Side-chain replacements in a minibinder against archaeal 50S ribosomal protein L5

The target is archaeal 50S ribosomal protein L5: MANPMQDIYLDKVVINMGLGSSEDKQEAAKALIKKLTGRTAAHTESRKRFPAFGIKKGQIIGVVATLRGEEAHDFLARAIEAAEGKINRKGLANNSVNFGIKEYIYFSGIKYDPKIGMLGLNVNAFFARKGFRVEHRKIKTSKTGKEHKTVTKDELASYLEKNFKVKVVESEA

The starting design is a 72-residue minibinder: DVEEAIEELANGGGSMSQSEFVMALIAEAKDLEEVYDRLEEVAERAKQMSPEAQQQVLNLIVLANTLIDDSQ

The site has three parts. Binder helix 3 meets a target segment carrying the basic R47 and K48 and the aromatic F50 and F53. Helix 4 runs from that segment past the target loop at G18 and across strands bearing K12, V14 and N124. The start of binder helix 2 and the loop before it lie near target G91, S96 and N98.

All structures and binding outcomes here are computational estimates, and none has been measured. Each variant is built from and compared with the current lead, initially the starting design, and every replacement is in the binder.

The first variant, D31S, scores level with the starting design. Neither aspartate nor serine at this loop position keeps contact with the target, which probably explains why removing the charge matters little. The replacement is not kept.

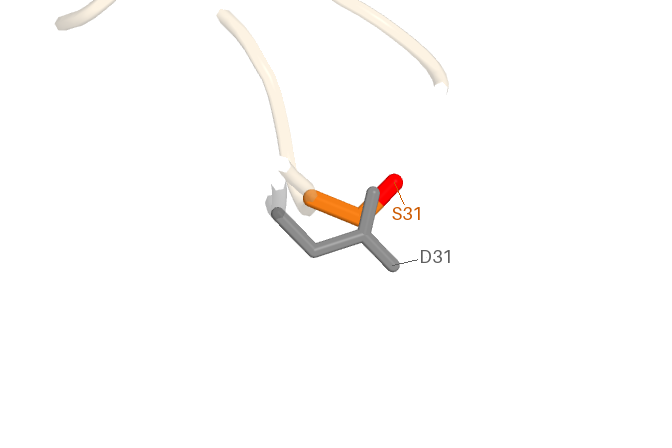
D31S has no target residue near enough to draw; close-ups show the old side chain in gray, the new one in orange and target residues in blue. Throughout, dashed lines are the polar contacts of just the one model drawn; the text goes by what most predictions agree on, which may be fewer bonds.

Q54N with L63R is predicted to be damaging. In helix 4, the shorter N54 still rests against target F53, while R63 trades leucine's contact with target N124 for a hydrogen bond to N122. The binder shifts, and its E20 loses target A93 and a salt bridge to K153. A long, charged side chain may fit poorly against these strands, though its effect cannot be separated from that of Q54N.

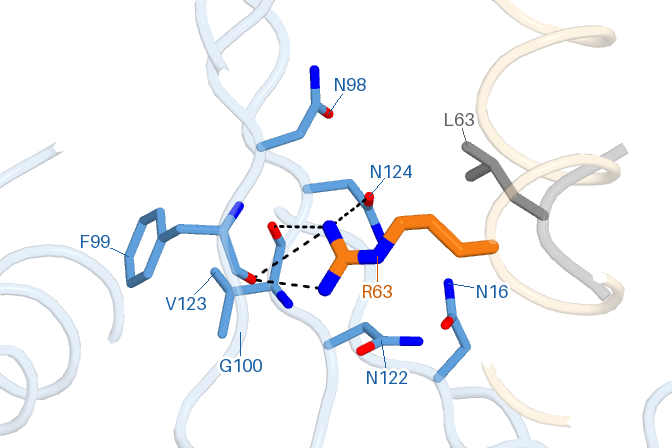
L63R is shown among target residues including N16, N98, N122 and N124.

Combining G14E and S15H leaves predicted affinity about the same. Both loop positions originally just graze target K90. Afterward, E14 lies against target K102 and H15 brushes N98, contacts that seem to add little. The starting design remains the current lead.

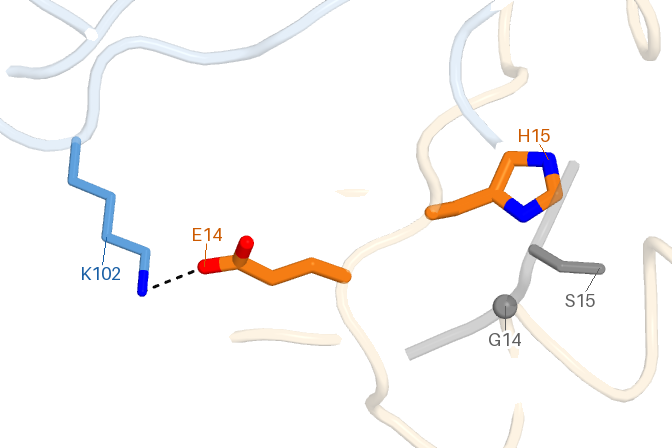
G14E and S15H appear with target K102, with the old binder overlaid on the new pose.

The variant S15H, S17N and Q18N scores above the current lead. Binder S17 contacted target G91 and hydrogen-bonded to N98, whereas N17 nestles among target G91, A93 and N98, bonding to S96 and the G91 backbone. Its formerly peripheral neighbors form hydrogen bonds too: H15 to target N88 and the G91 backbone, and N18, through its own backbone, to target N98. Binder E20 loses its salt bridge to target K153.

Asparagine's amide can both donate and accept hydrogen bonds, which plausibly suits this exposed stretch of target backbone. The credit belongs to the group, however, and all three replacements are carried forward.

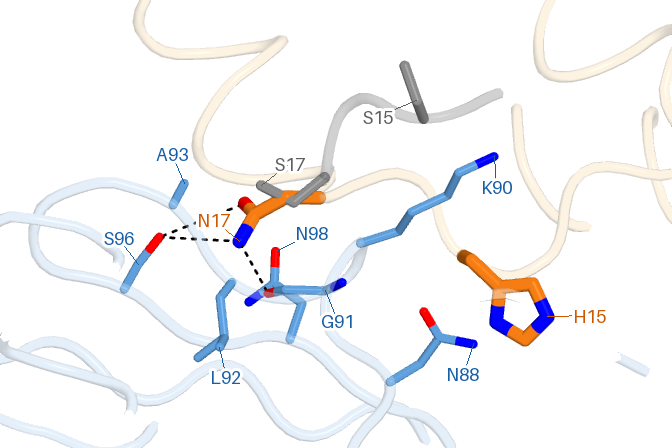
S17N and S15H are shown with target N88, K90, G91, L92, A93, S96 and N98.

L60M, in helix 4, is expected to enhance affinity and joins the current lead. Neither leucine nor the more flexible methionine has a lasting contact with the target, so the interface contacts do not explain the gain.

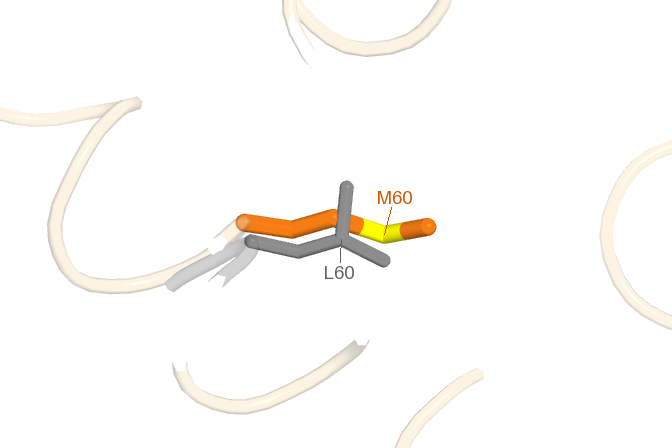
L60M is shown with no target residue close enough to draw.

Together, M16I and I68V are superior by the score, and both are kept. Loop residue 16 still skims target K90 and now also N98, while residue 68 in helix 4 stays at the fringe of target R47. Binder S19 switches its hydrogen bonding from target N98 to S96, and binder N59 loses its bond to target N122. These small rearrangements offer no clear cause.

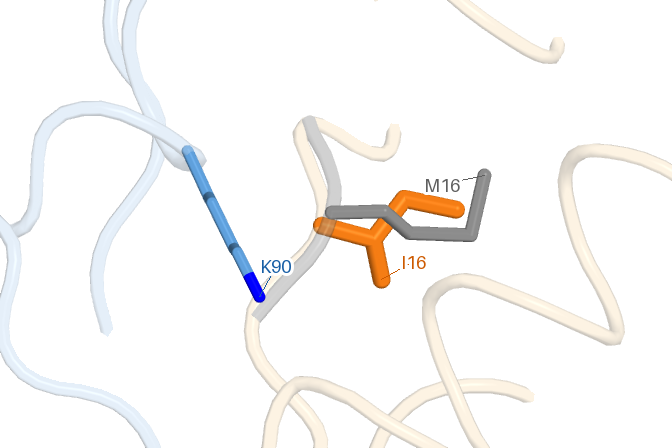
M16I is shown beside target K90.

With N17L and D69Q, predicted affinity decreases sharply. Binder N17 was hydrogen-bonded to target K90, G91 and S96, but leucine, whose side chain cannot form such bonds, loses contact altogether. In helix 4, Q69 still touches target R47 but lacks the charge for aspartate's salt bridge. The binder shifts, and its H15 and N18 lose contacts as well. Either polar loss could contribute.

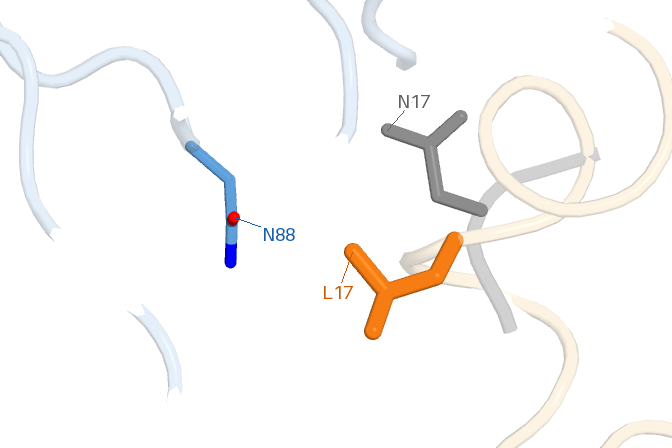
N17L appears with target N88, with the old binder overlaid on the new pose.

L39A with V68E scores far below the current lead. In helix 3, A39 still reaches target F50, but offers the ring much less nonpolar surface than leucine. E68, like valine, only grazes target R47 and forms no salt bridge. The binder moves, and its H15 and N17 lose contacts around target N88 to G91, suggesting that a local change can unsettle another part of the interface.

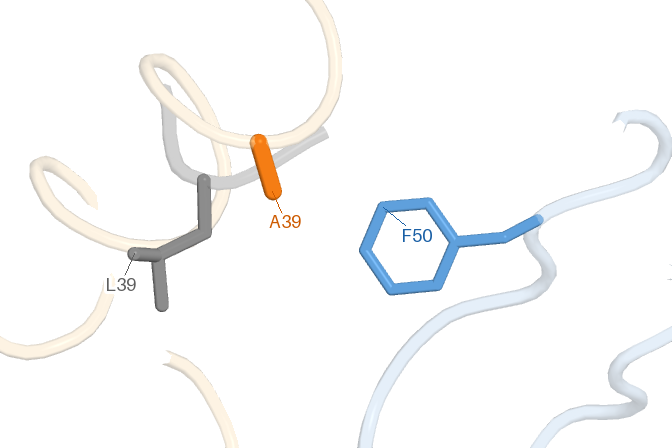
L39A is shown next to target F50.

S19A alone is predicted to be tolerated, with no clear gain, and is not adopted. This helix 2 residue loses its hydrogen bond to target S96 but stays against F126. The serine hydroxyl therefore appears dispensable, a reminder that a modelled hydrogen bond need not contribute much.

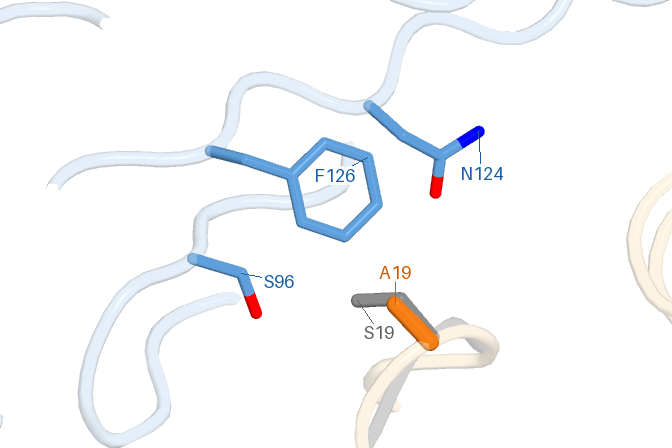
S19A is shown with target S96, N124 and F126.

Q55R, V68A and D69V, all in helix 4, are expected to reduce affinity greatly. None of the new residues holds a target contact. Gone are the hydrogen bond from Q55 to the target G18 backbone, the light touch of V68 on target R47, and the salt bridge from D69 to that arginine. Binder N17 also stops bonding to target S96. Losing polar anchors at both ends of the helix is a plausible cause.

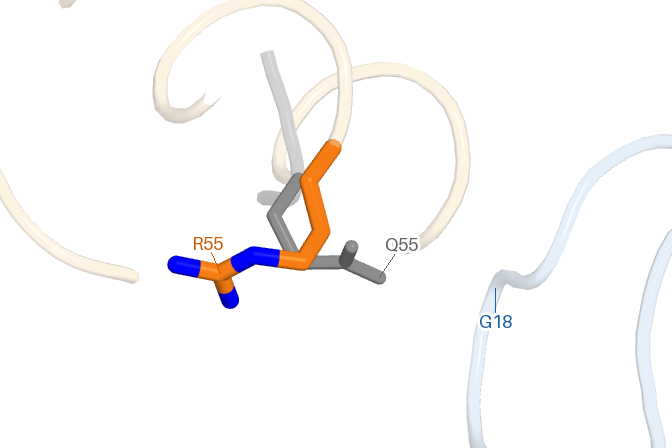
Q55R is shown near target G18.

The pair L58Y and D70N is markedly inferior by the score. In helix 4, L58 fits against target G18, L19 and G20. Tyrosine gives up L19, reaches target F53, I55 and I61, and hydrogen-bonds to the G20 backbone. Meanwhile, neutral N70 loses the salt bridge to target K12, and binder H15 and N17 shed contacts. The lost charge, the added bulk or both may outweigh tyrosine's wider reach.

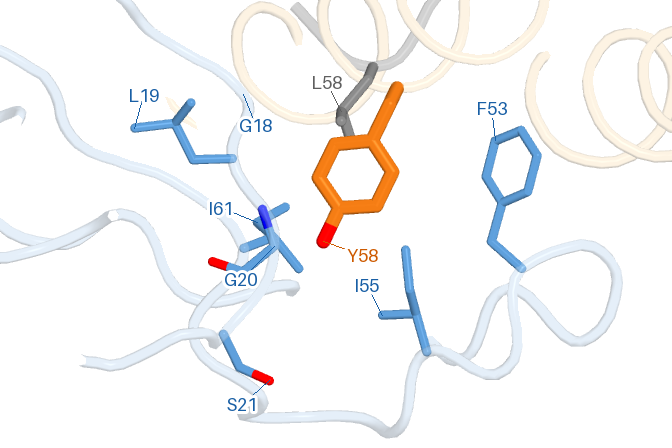
L58Y is shown with target G18, L19, G20, S21, F53, I55 and I61.

A5I, N11E and T66V together score on a par with the current lead and are not kept. In helix 1, position 5 stays off the target, and position 11 trades a glancing contact with target A173 for one with K90. In helix 4, V66 sits more firmly against target V14 and V64 than threonine did. That nonpolar match may be offset by losses elsewhere, including the salt bridge from binder E8 to target K90.

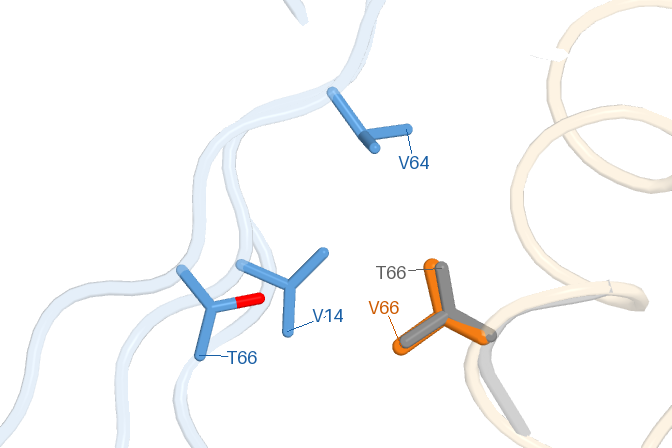
Binder T66V is shown with target V14, V64 and the target's own T66.

Predicted affinity hardly changes with G14E, S19A and M23Q, so the current lead stands. Positions 14 and 23 had no stable partners, and now E14 forms a salt bridge with target K102 while Q23, in helix 2, brushes target F126. A19 again keeps F126 and loses the bond to target S96. The new salt bridge brings no evident benefit, perhaps because water competes for these charges.

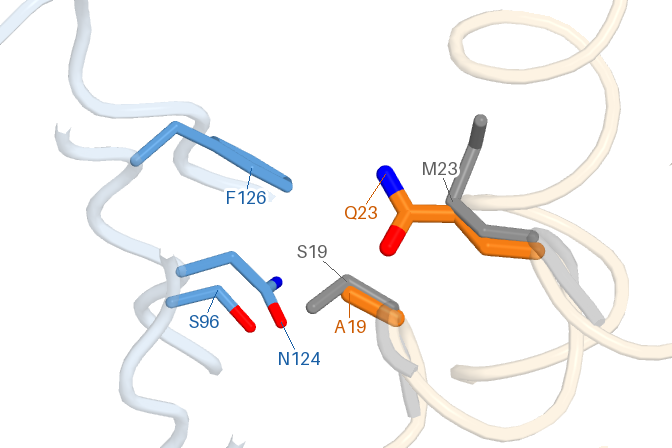
S19A and M23Q are shown with target S96, N124 and F126.

Y36K plus D69Y scores below the current lead. In helix 3, K36 lies along target R47 and K48 as tyrosine did, but brings a positive charge to an already basic patch. Y69 keeps contact with target R47 without the salt bridge. Both replacements make the binder more positive here, which probably worsens the electrostatic match.

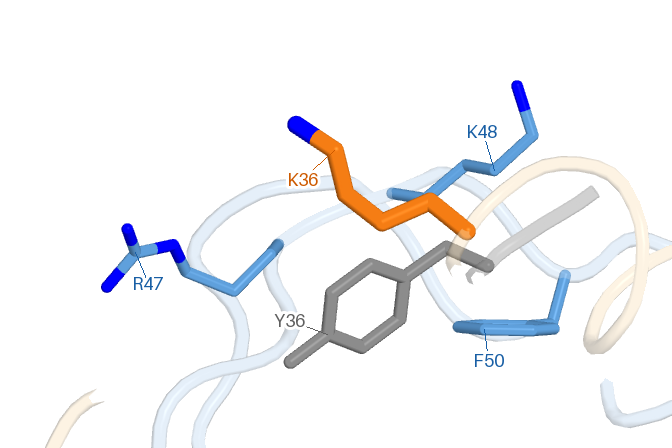
Y36K is shown with target R47, K48 and F50.

The combination E8D, E40Q and E44R is predicted to be damaging. In helix 1, the shorter D8 no longer reaches target K90. In helix 3, Q40 loses the salt bridge to target K48 and bonds to the R49 backbone instead, while R44 gives up glutamate's hydrogen bond to the target A52 backbone. Binder E33 picks up target K48, apparently without making up the difference.

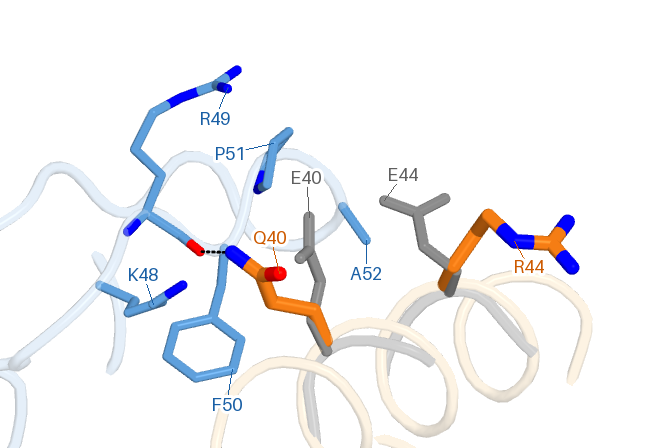
E40Q and E44R are shown with target K48, R49, F50, P51 and A52.

Predicted affinity decreases with H15N, S19A and L58I. N15 retains target N88 but loses K90, and binder E8 also loses that lysine. I58, branched closer to its backbone than leucine, exchanges target L19 for F53. A19 loses its bond to target S96, but since that replacement was tolerated alone, the other two are likelier causes.

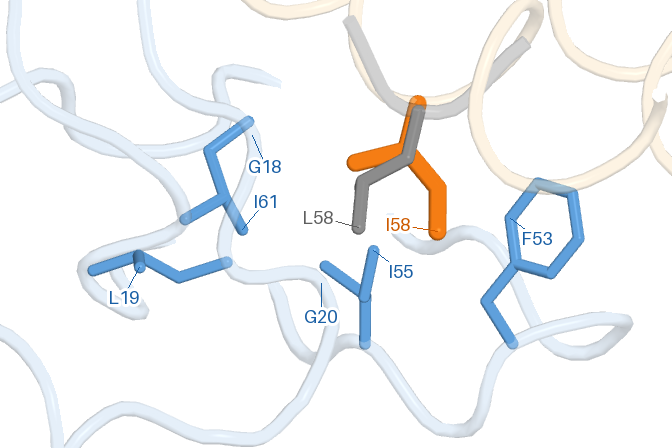
L58I is shown with target G18, L19, G20, F53, I55 and I61.

The variant L39F, E40R and N65Q is far inferior by the score. Despite its size, F39 makes less contact with target F50 than leucine did. R40 puts a positive charge beside target K48, where glutamate formed a salt bridge. In helix 4, Q65 keeps asparagine's hydrogen bond to the target E45 backbone and adds one to that of R47. Repulsion and poorer packing may overwhelm that addition.

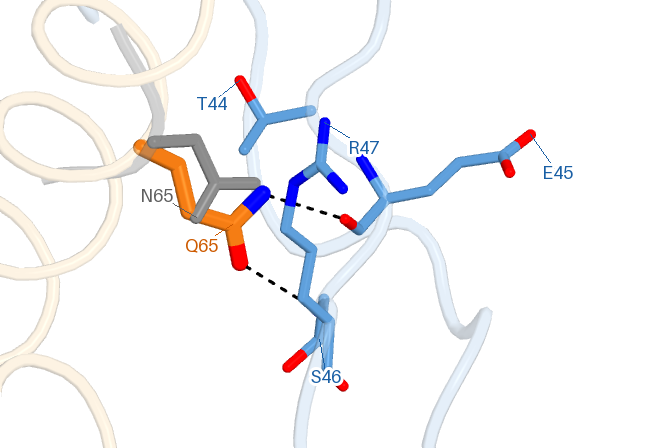
N65Q is shown with target T44, E45, S46 and R47.

The best design overall carries S15H, M16I, S17N, Q18N, L60M and I68V. It scores far above the starting design, and its interface is predicted with confidence.

Its sequence is: DVEEAIEELANGGGHINNSEFVMALIAEAKDLEEVYDRLEEVAERAKQMSPEAQQQVLNMIVLANTLVDDSQ

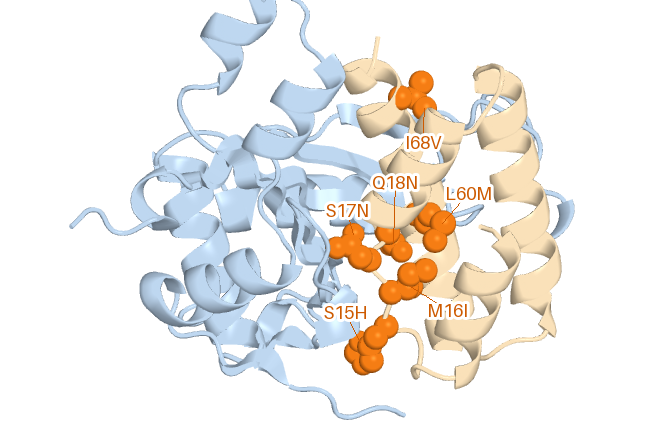
The final complex shows the target in pale blue and the binder in pale orange, with side chains that differ from the start as orange spheres.

The predictions favor a binder that meets the target region from N88 to N98 with hydrogen-bonding residues, here H15, N17 and N18. They also favor acidic side chains opposite the target's basic ones: binder D37 and E40 at K48, D69 at R47, D70 at K12, and E8 at K90. Every variant that removes the charge from binder position 40, 69 or 70 scores lower, although each also carries other replacements.

For packing, the predictions favor keeping leucine at binder position 39 against target F50, at 58 against the G18 loop, and at 63 against V14 and N124. Binder A43, V57 and I61 cover target F53, and the amides of binder Q55, N59 and N65 bond to target backbone, though no variant tests these alone. M60 and the pair I16 and V68 are predicted to be advantageous for reasons the contacts leave unclear, while position 19 accepts serine or alanine.

As far as combined replacements can show, the predictions argue against positive charge facing target R47 and K48, a nonpolar residue at binder position 17, arginine at 55 or 63, and changes in size or shape at 39 and 58. They favor preserving the polar loop contacts and the salt bridges of helices 3 and 4 over gaining new contacts at their expense.